A tryptophan in a loop marks the binding site on the target, a Peptidase C51 domain-containing protein from Virgisporangium ochraceum. The binder is a 70-residue minibinder. All structures and binding effects described here are computed, with none measured.

Target sequence: MRSRIMRMARLLAVFSFSGVLVATACPQPAVADPYNCSCVTYARSKTGLLGGPPTAAGYTETAMNERGYVRVSPRPGTIMVWDRNRKGAGAAGHMAIVTGAAYNGQTRKWTIDVRHVNWNGNCGEHPLRFTGASGMADWGNLDGVNFYFRR

Starting binder sequence: QRRTFKVDIEGDGDEIEMEAETFKSFVASLSQAQLKQLVESAKAQGVEFDEGLTPDQEVEQFKEFVRELQ

Predicted structure:
Amino acid sequence: MRSRIMRMARLLAVFSFSGVLVATACPQPAVADPYNCSCVTYARSKTGLLGGPPTAAGYTETAMNERGYVRVSPRPGTIMVWDRNRKGAGAAGHMAIVTGAAYNGQTRKWTIDVRHVNWNGNCGEHPLRFTGASGMADWGNLDGVNFYFRR
Amino acid sequence: QRRTFKVDIEGDGDEIEMEAETFKSFVASLSQAQLKQLVESAKAQGVEFDEGLTPDQEVEQFKEFVRELQ
Repeated sequence: MRSRIMRMARLLAVFSFSGVLVATACPQPAVADPYNCSCVTYARSKTGLLGGPPTAAGYTETAMNERGYVRVSPRPGTIMVWDRNRKGAGAAGHMAIVTGAAYNGQTRKWTIDVRHVNWNGNCGEHPLRFTGASGMADWGNLDGVNFYFRR
Repeated sequence: QRRTFKVDIEGDGDEIEMEAETFKSFVASLSQAQLKQLVESAKAQGVEFDEGLTPDQEVEQFKEFVRELQ
């Protein structure tokens, strides 16, 4: 294999995009699977969250409060909801289940681990990790994502 | 090899860390313009592309590389 390809593989650890990215989260695929490739269906199946809103982004704080959920700091078992067109989600938003959350007081960053389906068309249940920017002590507070737990 | 790929989607220091299969899906979801930005980011990190490629051809070479990730 050519050395160019090997160097590319070793150097693709981090990318930075300007605000032109539109990632599709929670598309509506025709392919049948346990969750019909729906991040909302997945999260509802794991938590019992009542339906209604047609997209993940429709699960606003008000909608979640109506369903018996309150906004909280991230921790295992919380539902993570992305606003439209934020943090890798498309116009439909995204939804996932938090499996791990840790705040590093030295870096002032959260590390959030989730499990979900349909991240950019990956319909299989899989993990993803988010690391908050410095100063983002509370990822549940307004930087494009919110976290909810049942009262 | 369990490589992960970090992407700062909004350029604000918030990163999404993806395993190879998730990163392949992410790349497949990008527009041509977004792929050109990703290619330029790869070049800035020292990735070399064949000489004389147009930007569209560079995108195709990059997609081939991504398909082979493990």

Binder strand 2 pairs with target R129 and T131, beside the tryptophan, W119. An acidic binder loop faces target R86 and K87, while strand 1 and helices 2 and 3 meet the target's N-terminal segment. Every edit is to the binder, and each design is compared with the parent sequence, the best so far.

The first design combines K6V, I9P and E15T. Binder K6 pairs its backbone with target A13 and F15, I9 contacts target L21 and G88, and E15 pairs with target T131. Predicted affinity is higher, and all three edits are kept. The backbone pairing persists, and P9 lies against target K87 and G88. Valine and threonine favor strands and proline stiffens loops, so the edits may together steady the binding conformation.

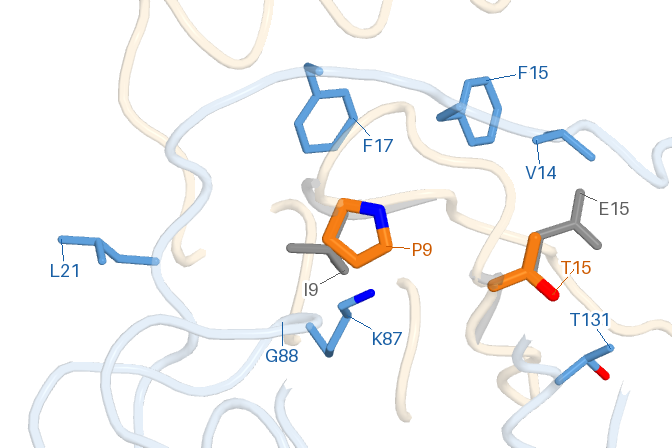
I9P and E15T near target K87, G88 and T131, with old side chains gray, new ones orange and target residues blue. These views use one predicted model apiece and draw its polar contacts as dashes; the discussion ignores those that don't recur across predictions.

V7E replaces a strand 1 valine that rests on target F15 and F17. Predicted affinity is much lower, and no reliable binding mode emerges. A carboxylate probably suits this hydrophobic setting poorly.

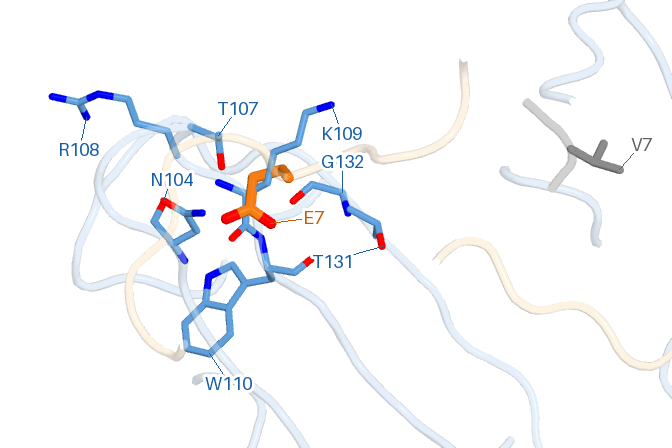
V7E, overlaid on the parent pose, with target R108, K109 and W110.

G11Y, D14Q and F65I come together. Binder G11 grazes target S16 and F17, D14 forms a salt bridge with target K87 and a hydrogen bond to the A133 backbone, and F65 contacts target M6 and M8. The design has far lower predicted affinity and no settled placement. Glutamine cannot keep the salt bridge, though tyrosine may also strain the loop.

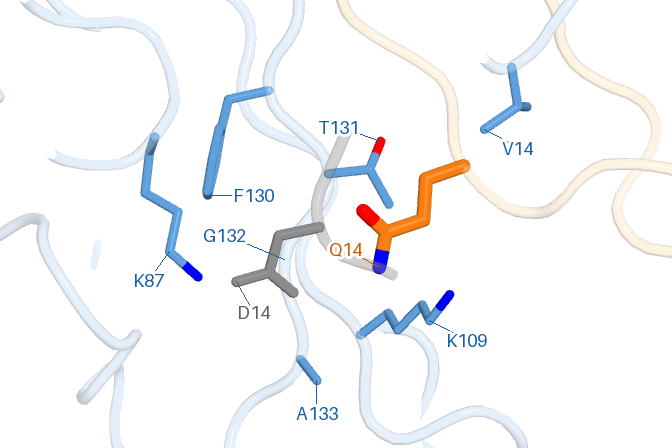
D14Q, overlaid on the parent pose, with target K87, F130 and A133.

T22S removes a methyl group from a helix 1 residue that touches target W119 and H126 and hydrogen-bonds to N122. Predicted affinity is much higher, and this becomes the parent sequence. In a shifted pose, binder S22 stays against target W119 and hydrogen-bonds to both N122 and H126, while binder S25 gains a bond to the target N122 backbone. The smaller side chain probably lets the helix seat better while retaining a hydroxyl.

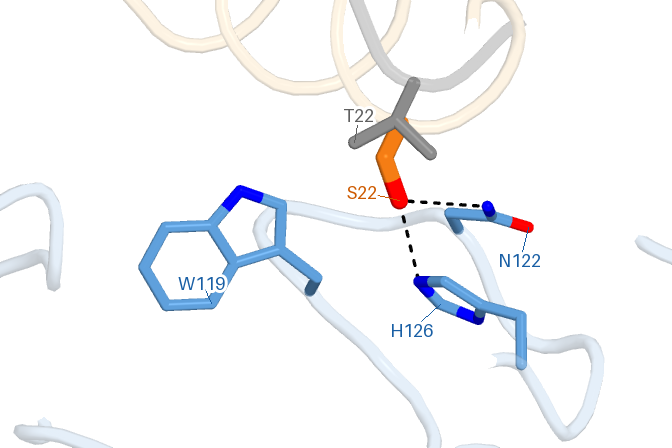
T22S with target W119, N122 and H126.

In the design with D14K, Q45K and E48D, binder D14 is the partner of target K87, whereas Q45 and E48 only brush target V14 and M8, respectively. Predicted affinity falls sharply, leaving the complex poorly defined. Placing lysine opposite lysine is a likely cause, although that edit is not isolated.

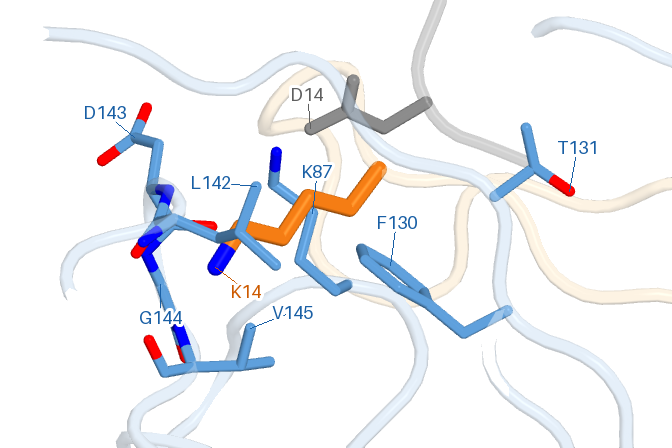
D14K, overlaid on the parent pose, with target K87, F130 and D143.

P9G, E17Y and E19D follow. Binder P9 lies on target K87 and G88, E17 pairs with the target R129 backbone, and E19 skims target N122, H126 and P127. The result is much lower predicted affinity, without a dependable pose. Glycine may loosen the loop, and tyrosine removes a negative charge near an arginine.

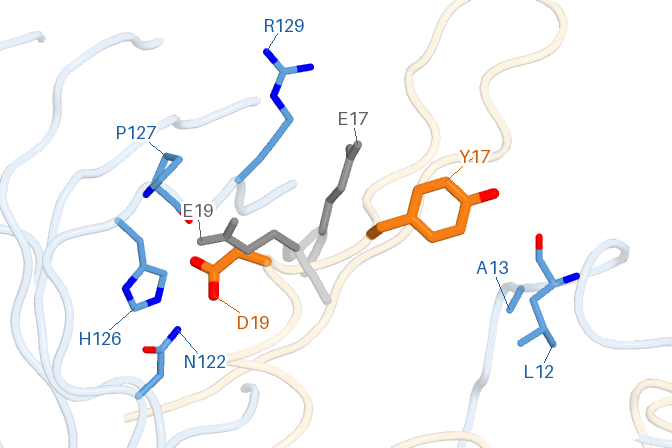
E17Y and E19D, overlaid on the parent pose, with target H126, P127 and R129.

I16V is paired with A33D and Q37E. Binder I16 sits against target W119 and L128, and the two helix 2 residues have no lasting target contact. Predicted affinity is higher, so the three edits carry forward. V16 keeps both hydrophobic partners, E37 reaches target M8, and D33 stays clear. The pose shifts, and binder D8 gains a salt bridge with target R10. A closer fit or added negative charge near a basic segment could each contribute.

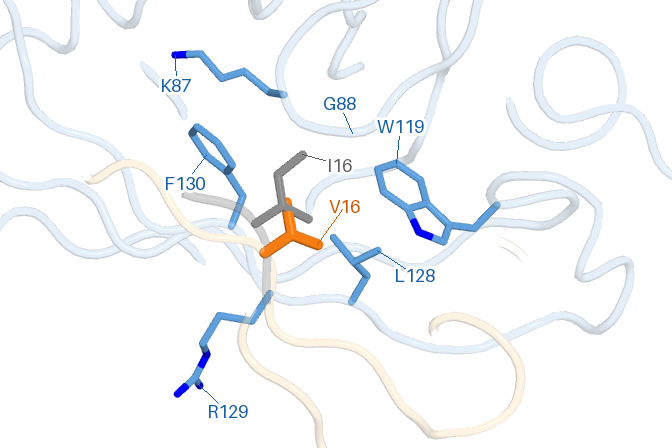
I16V with target W119, L128 and F130.

Q1E, E17D and E37D alter a residue at the fringe of target S16 to S18, the strand partner of target R129, and a contact with target M8, respectively. Predicted affinity is far lower, and the binder's position is uncertain. Aspartate keeps glutamate's charge but is shorter and less suited to strands and helices, which may matter here.

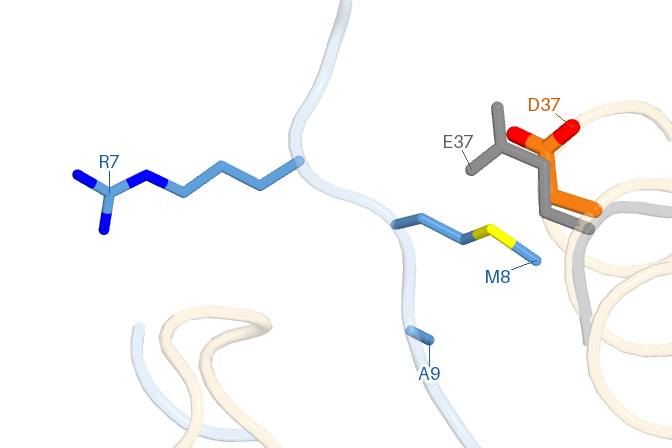
E37D, overlaid on the parent pose, with target R7, M8 and A9.

Another design carries R3K, E19L and E21R. Binder R3 is marginally in contact with target F15 and S16, E19 lies on target H126, and E21 grazes target N122. A large drop in predicted affinity follows, with no trustworthy arrangement of the chains. The added net positive charge may be unwelcome at this basic site.

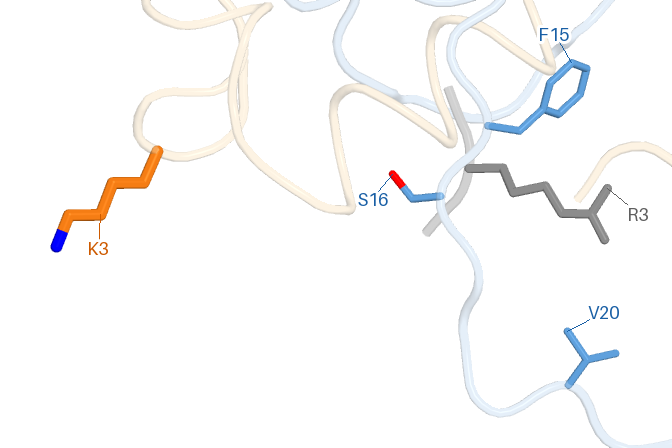
R3K, overlaid on the parent pose, with target F15, S16 and V20.

S25A removes a hydroxyl from a residue that touches target N120 and N122 and hydrogen-bonds to the N122 backbone. Predicted affinity is essentially unchanged, and the parent sequence stays. Binder A25 keeps both contacts without the hydrogen bond, suggesting that a small side chain's fit matters more than that bond.

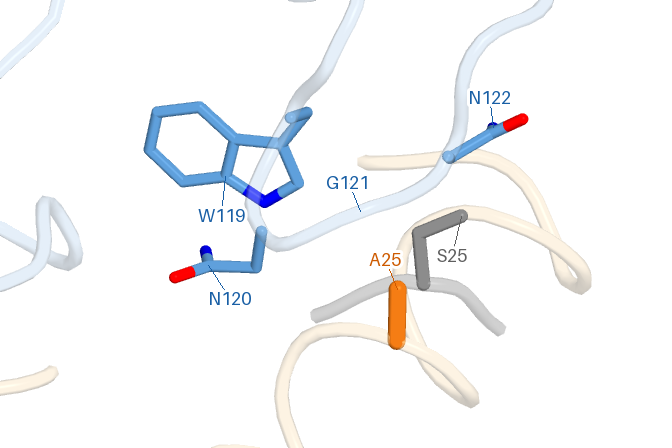
S25A with target N120, G121 and N122.

T4A, T15S and S25T affect a faint contact with target V14 and F15, the backbone pairing with target T131, and the contact with target N120 and N122. Predicted affinity is much lower, and no clear pose forms. Threonine may crowd binder position 25, or losing two β-branched residues may weaken the binder's sheet.

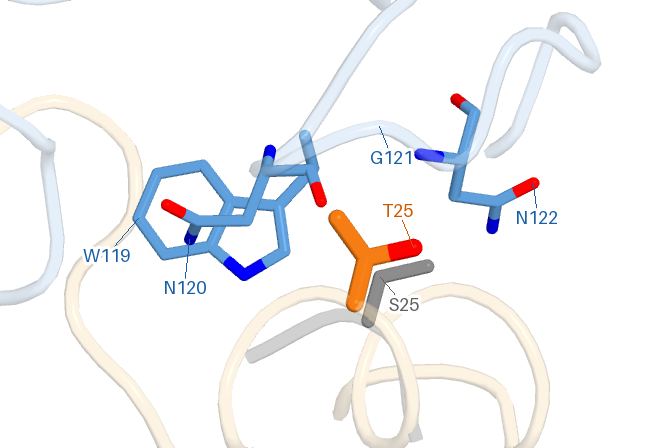
S25T, overlaid on the parent pose, with target W119, N120 and N122.

E10R, E17K and E21A each remove a glutamate. Binder E10 forms a salt bridge with target R86 and bonds to the K87 backbone, E17 pairs with target R129, and E21 just reaches target N122. Predicted affinity drops steeply, and the docking is unresolved. The two charge reversals plausibly bring repulsion from the target's arginines.

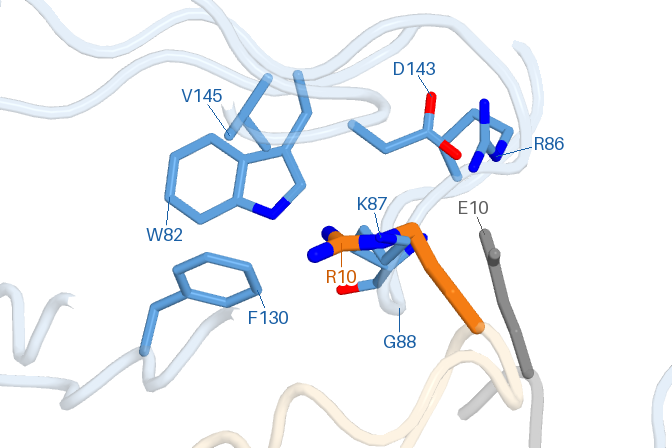
E10R, overlaid on the parent pose, with target R86, K87 and D143.

With G13L, S29E and Q45K, the replaced residues lie, in turn, at the edge of target R10, K109 and T131, against target N120, and against target L11. This design has much lower predicted affinity and no credible pose. Leucine may distort a loop that relies on glycine, but any of the edits could be responsible.

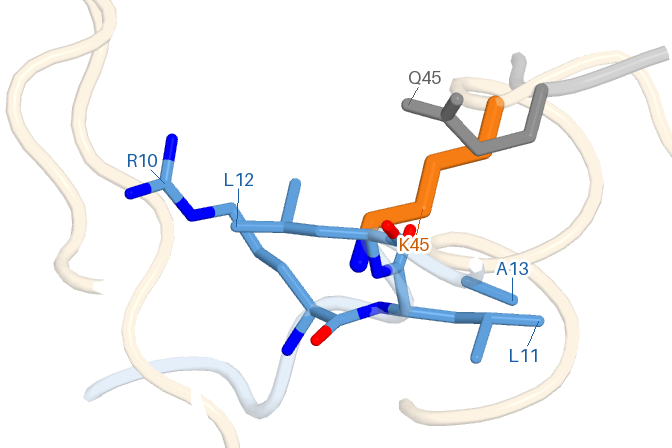
Q45K, overlaid on the parent pose, with target R10, L11 and L12.

T15Y, S22E and E37Q change the strand partner of target T131, the serine bonded to target N122 and H126, and the glutamate on target M8. Predicted affinity is far lower, with the binding mode undetermined. Glutamate may be too large for binder position 22, where even threonine is less favorable than serine.

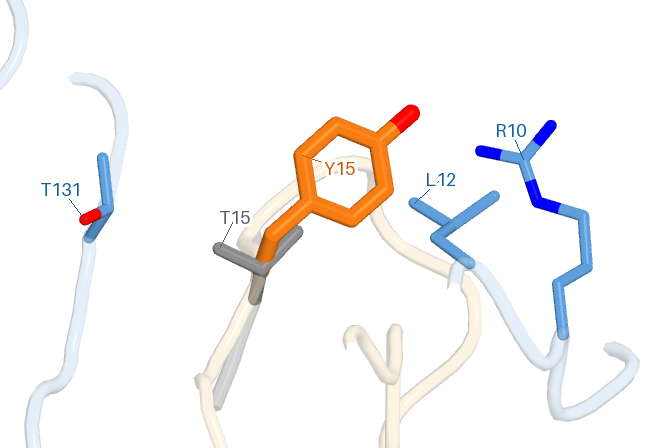
T15Y, overlaid on the parent pose, with target R10, L12 and T131.

T4S alone trims a residue that scarcely reaches target V14 and F15. Predicted affinity is much lower, and the complex has no reliable geometry. The contacts do not explain so large an effect.

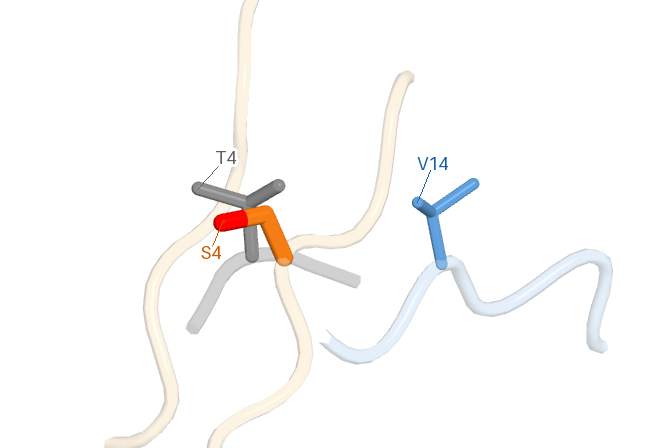
T4S, overlaid on the parent pose, with target V14.

E10N, V16I and S25G replace the salt-bridge partner of target R86, the valine on target W119 and L128, and the serine beside target N120 and N122. Predicted affinity declines greatly, and the binder finds no definite position. Asparagine lacks the charge for the bridge, and glycine may destabilize helix 1. Isoleucine was accommodated in earlier designs, making it a less likely cause.

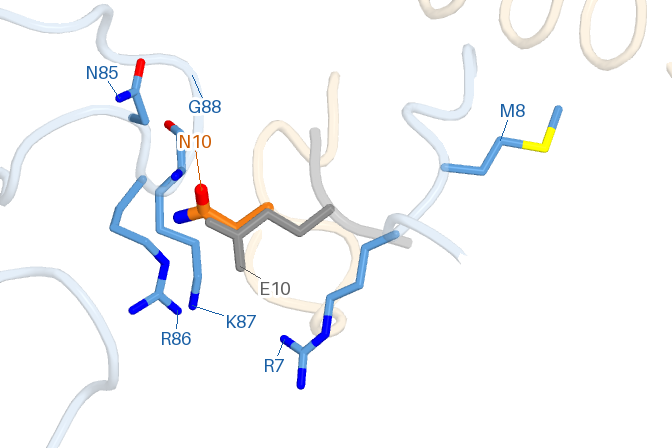
E10N, overlaid on the parent pose, with target R7, R86 and K87.

E19I, E21V and Q70L introduce hydrophobic side chains. Binder E19 contacts target H126, E21 brushes target N122, and Q70 has no consistent partner. Predicted affinity is much lower, with no convincing pose. Losing acidic residues beside this polar patch may contribute.

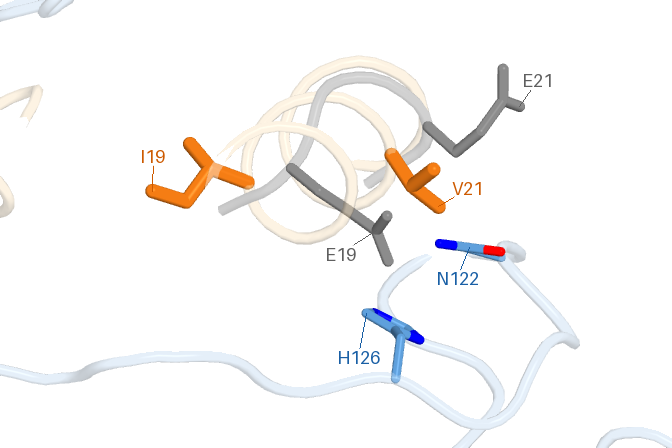
E19I and E21V, overlaid on the parent pose, with target N122 and H126.

A44E and F65M change residues in helices 2 and 3 that make no persistent target contact in the parent sequence. Predicted affinity is higher, and both edits are kept. Neither new residue contacts the target steadily, but the pose shifts, and binder V6 pairs with target A9 in place of L12 and A13. The benefit is presumably indirect, through helix packing or overall charge.

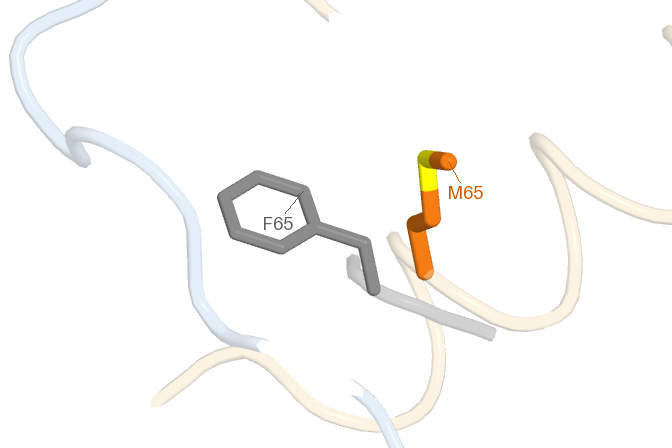
F65M, with no target residue close enough to be drawn.

This design is the best overall, with a confidently modelled interface and much higher predicted affinity than the start. It carries K6V, I9P, E15T, I16V, T22S, A33D, Q37E, A44E and F65M.

Final binder sequence: QRRTFVVDPEGDGDTVEMEAESFKSFVASLSQDQLKELVESAKEQGVEFDEGLTPDQEVEQFKEMVRELQ

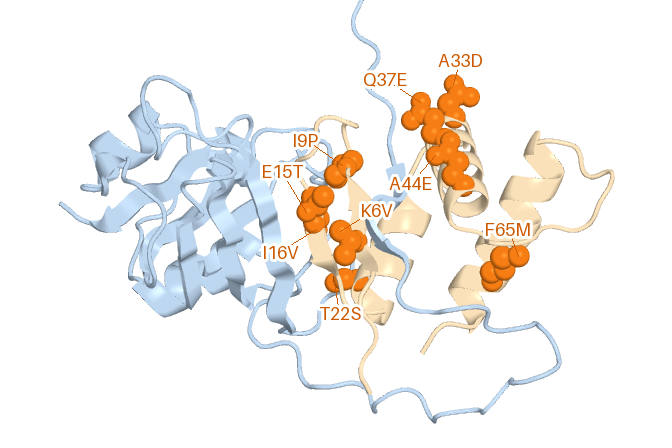
The final complex, with the target pale blue, the binder pale orange and side chains that differ from the start as orange spheres.

The predictions favor a binder that pairs strand 2 with target R129 and T131 and covers target W119 with hydrophobic V16 and M18. The clearest single preference is serine at binder position 22, bonding to target N122 and H126, while position 25 accepts serine or alanine. Acidic binder residues E10, D12, D14 and E17 complement target R4, R10, R86 and K87. Binder V7, F23, F26 and L38 offer a hydrophobic surface to target M6 and M8, although that segment's register varies between designs and is less certain.

The predictions disfavor a negative charge at binder position 7 and serine in place of T4. They also argue against removing or reversing the acidic charges, enlarging positions 22 and 25, and putting bulky residues in place of the loop glycines, though that evidence comes mostly from combined edits.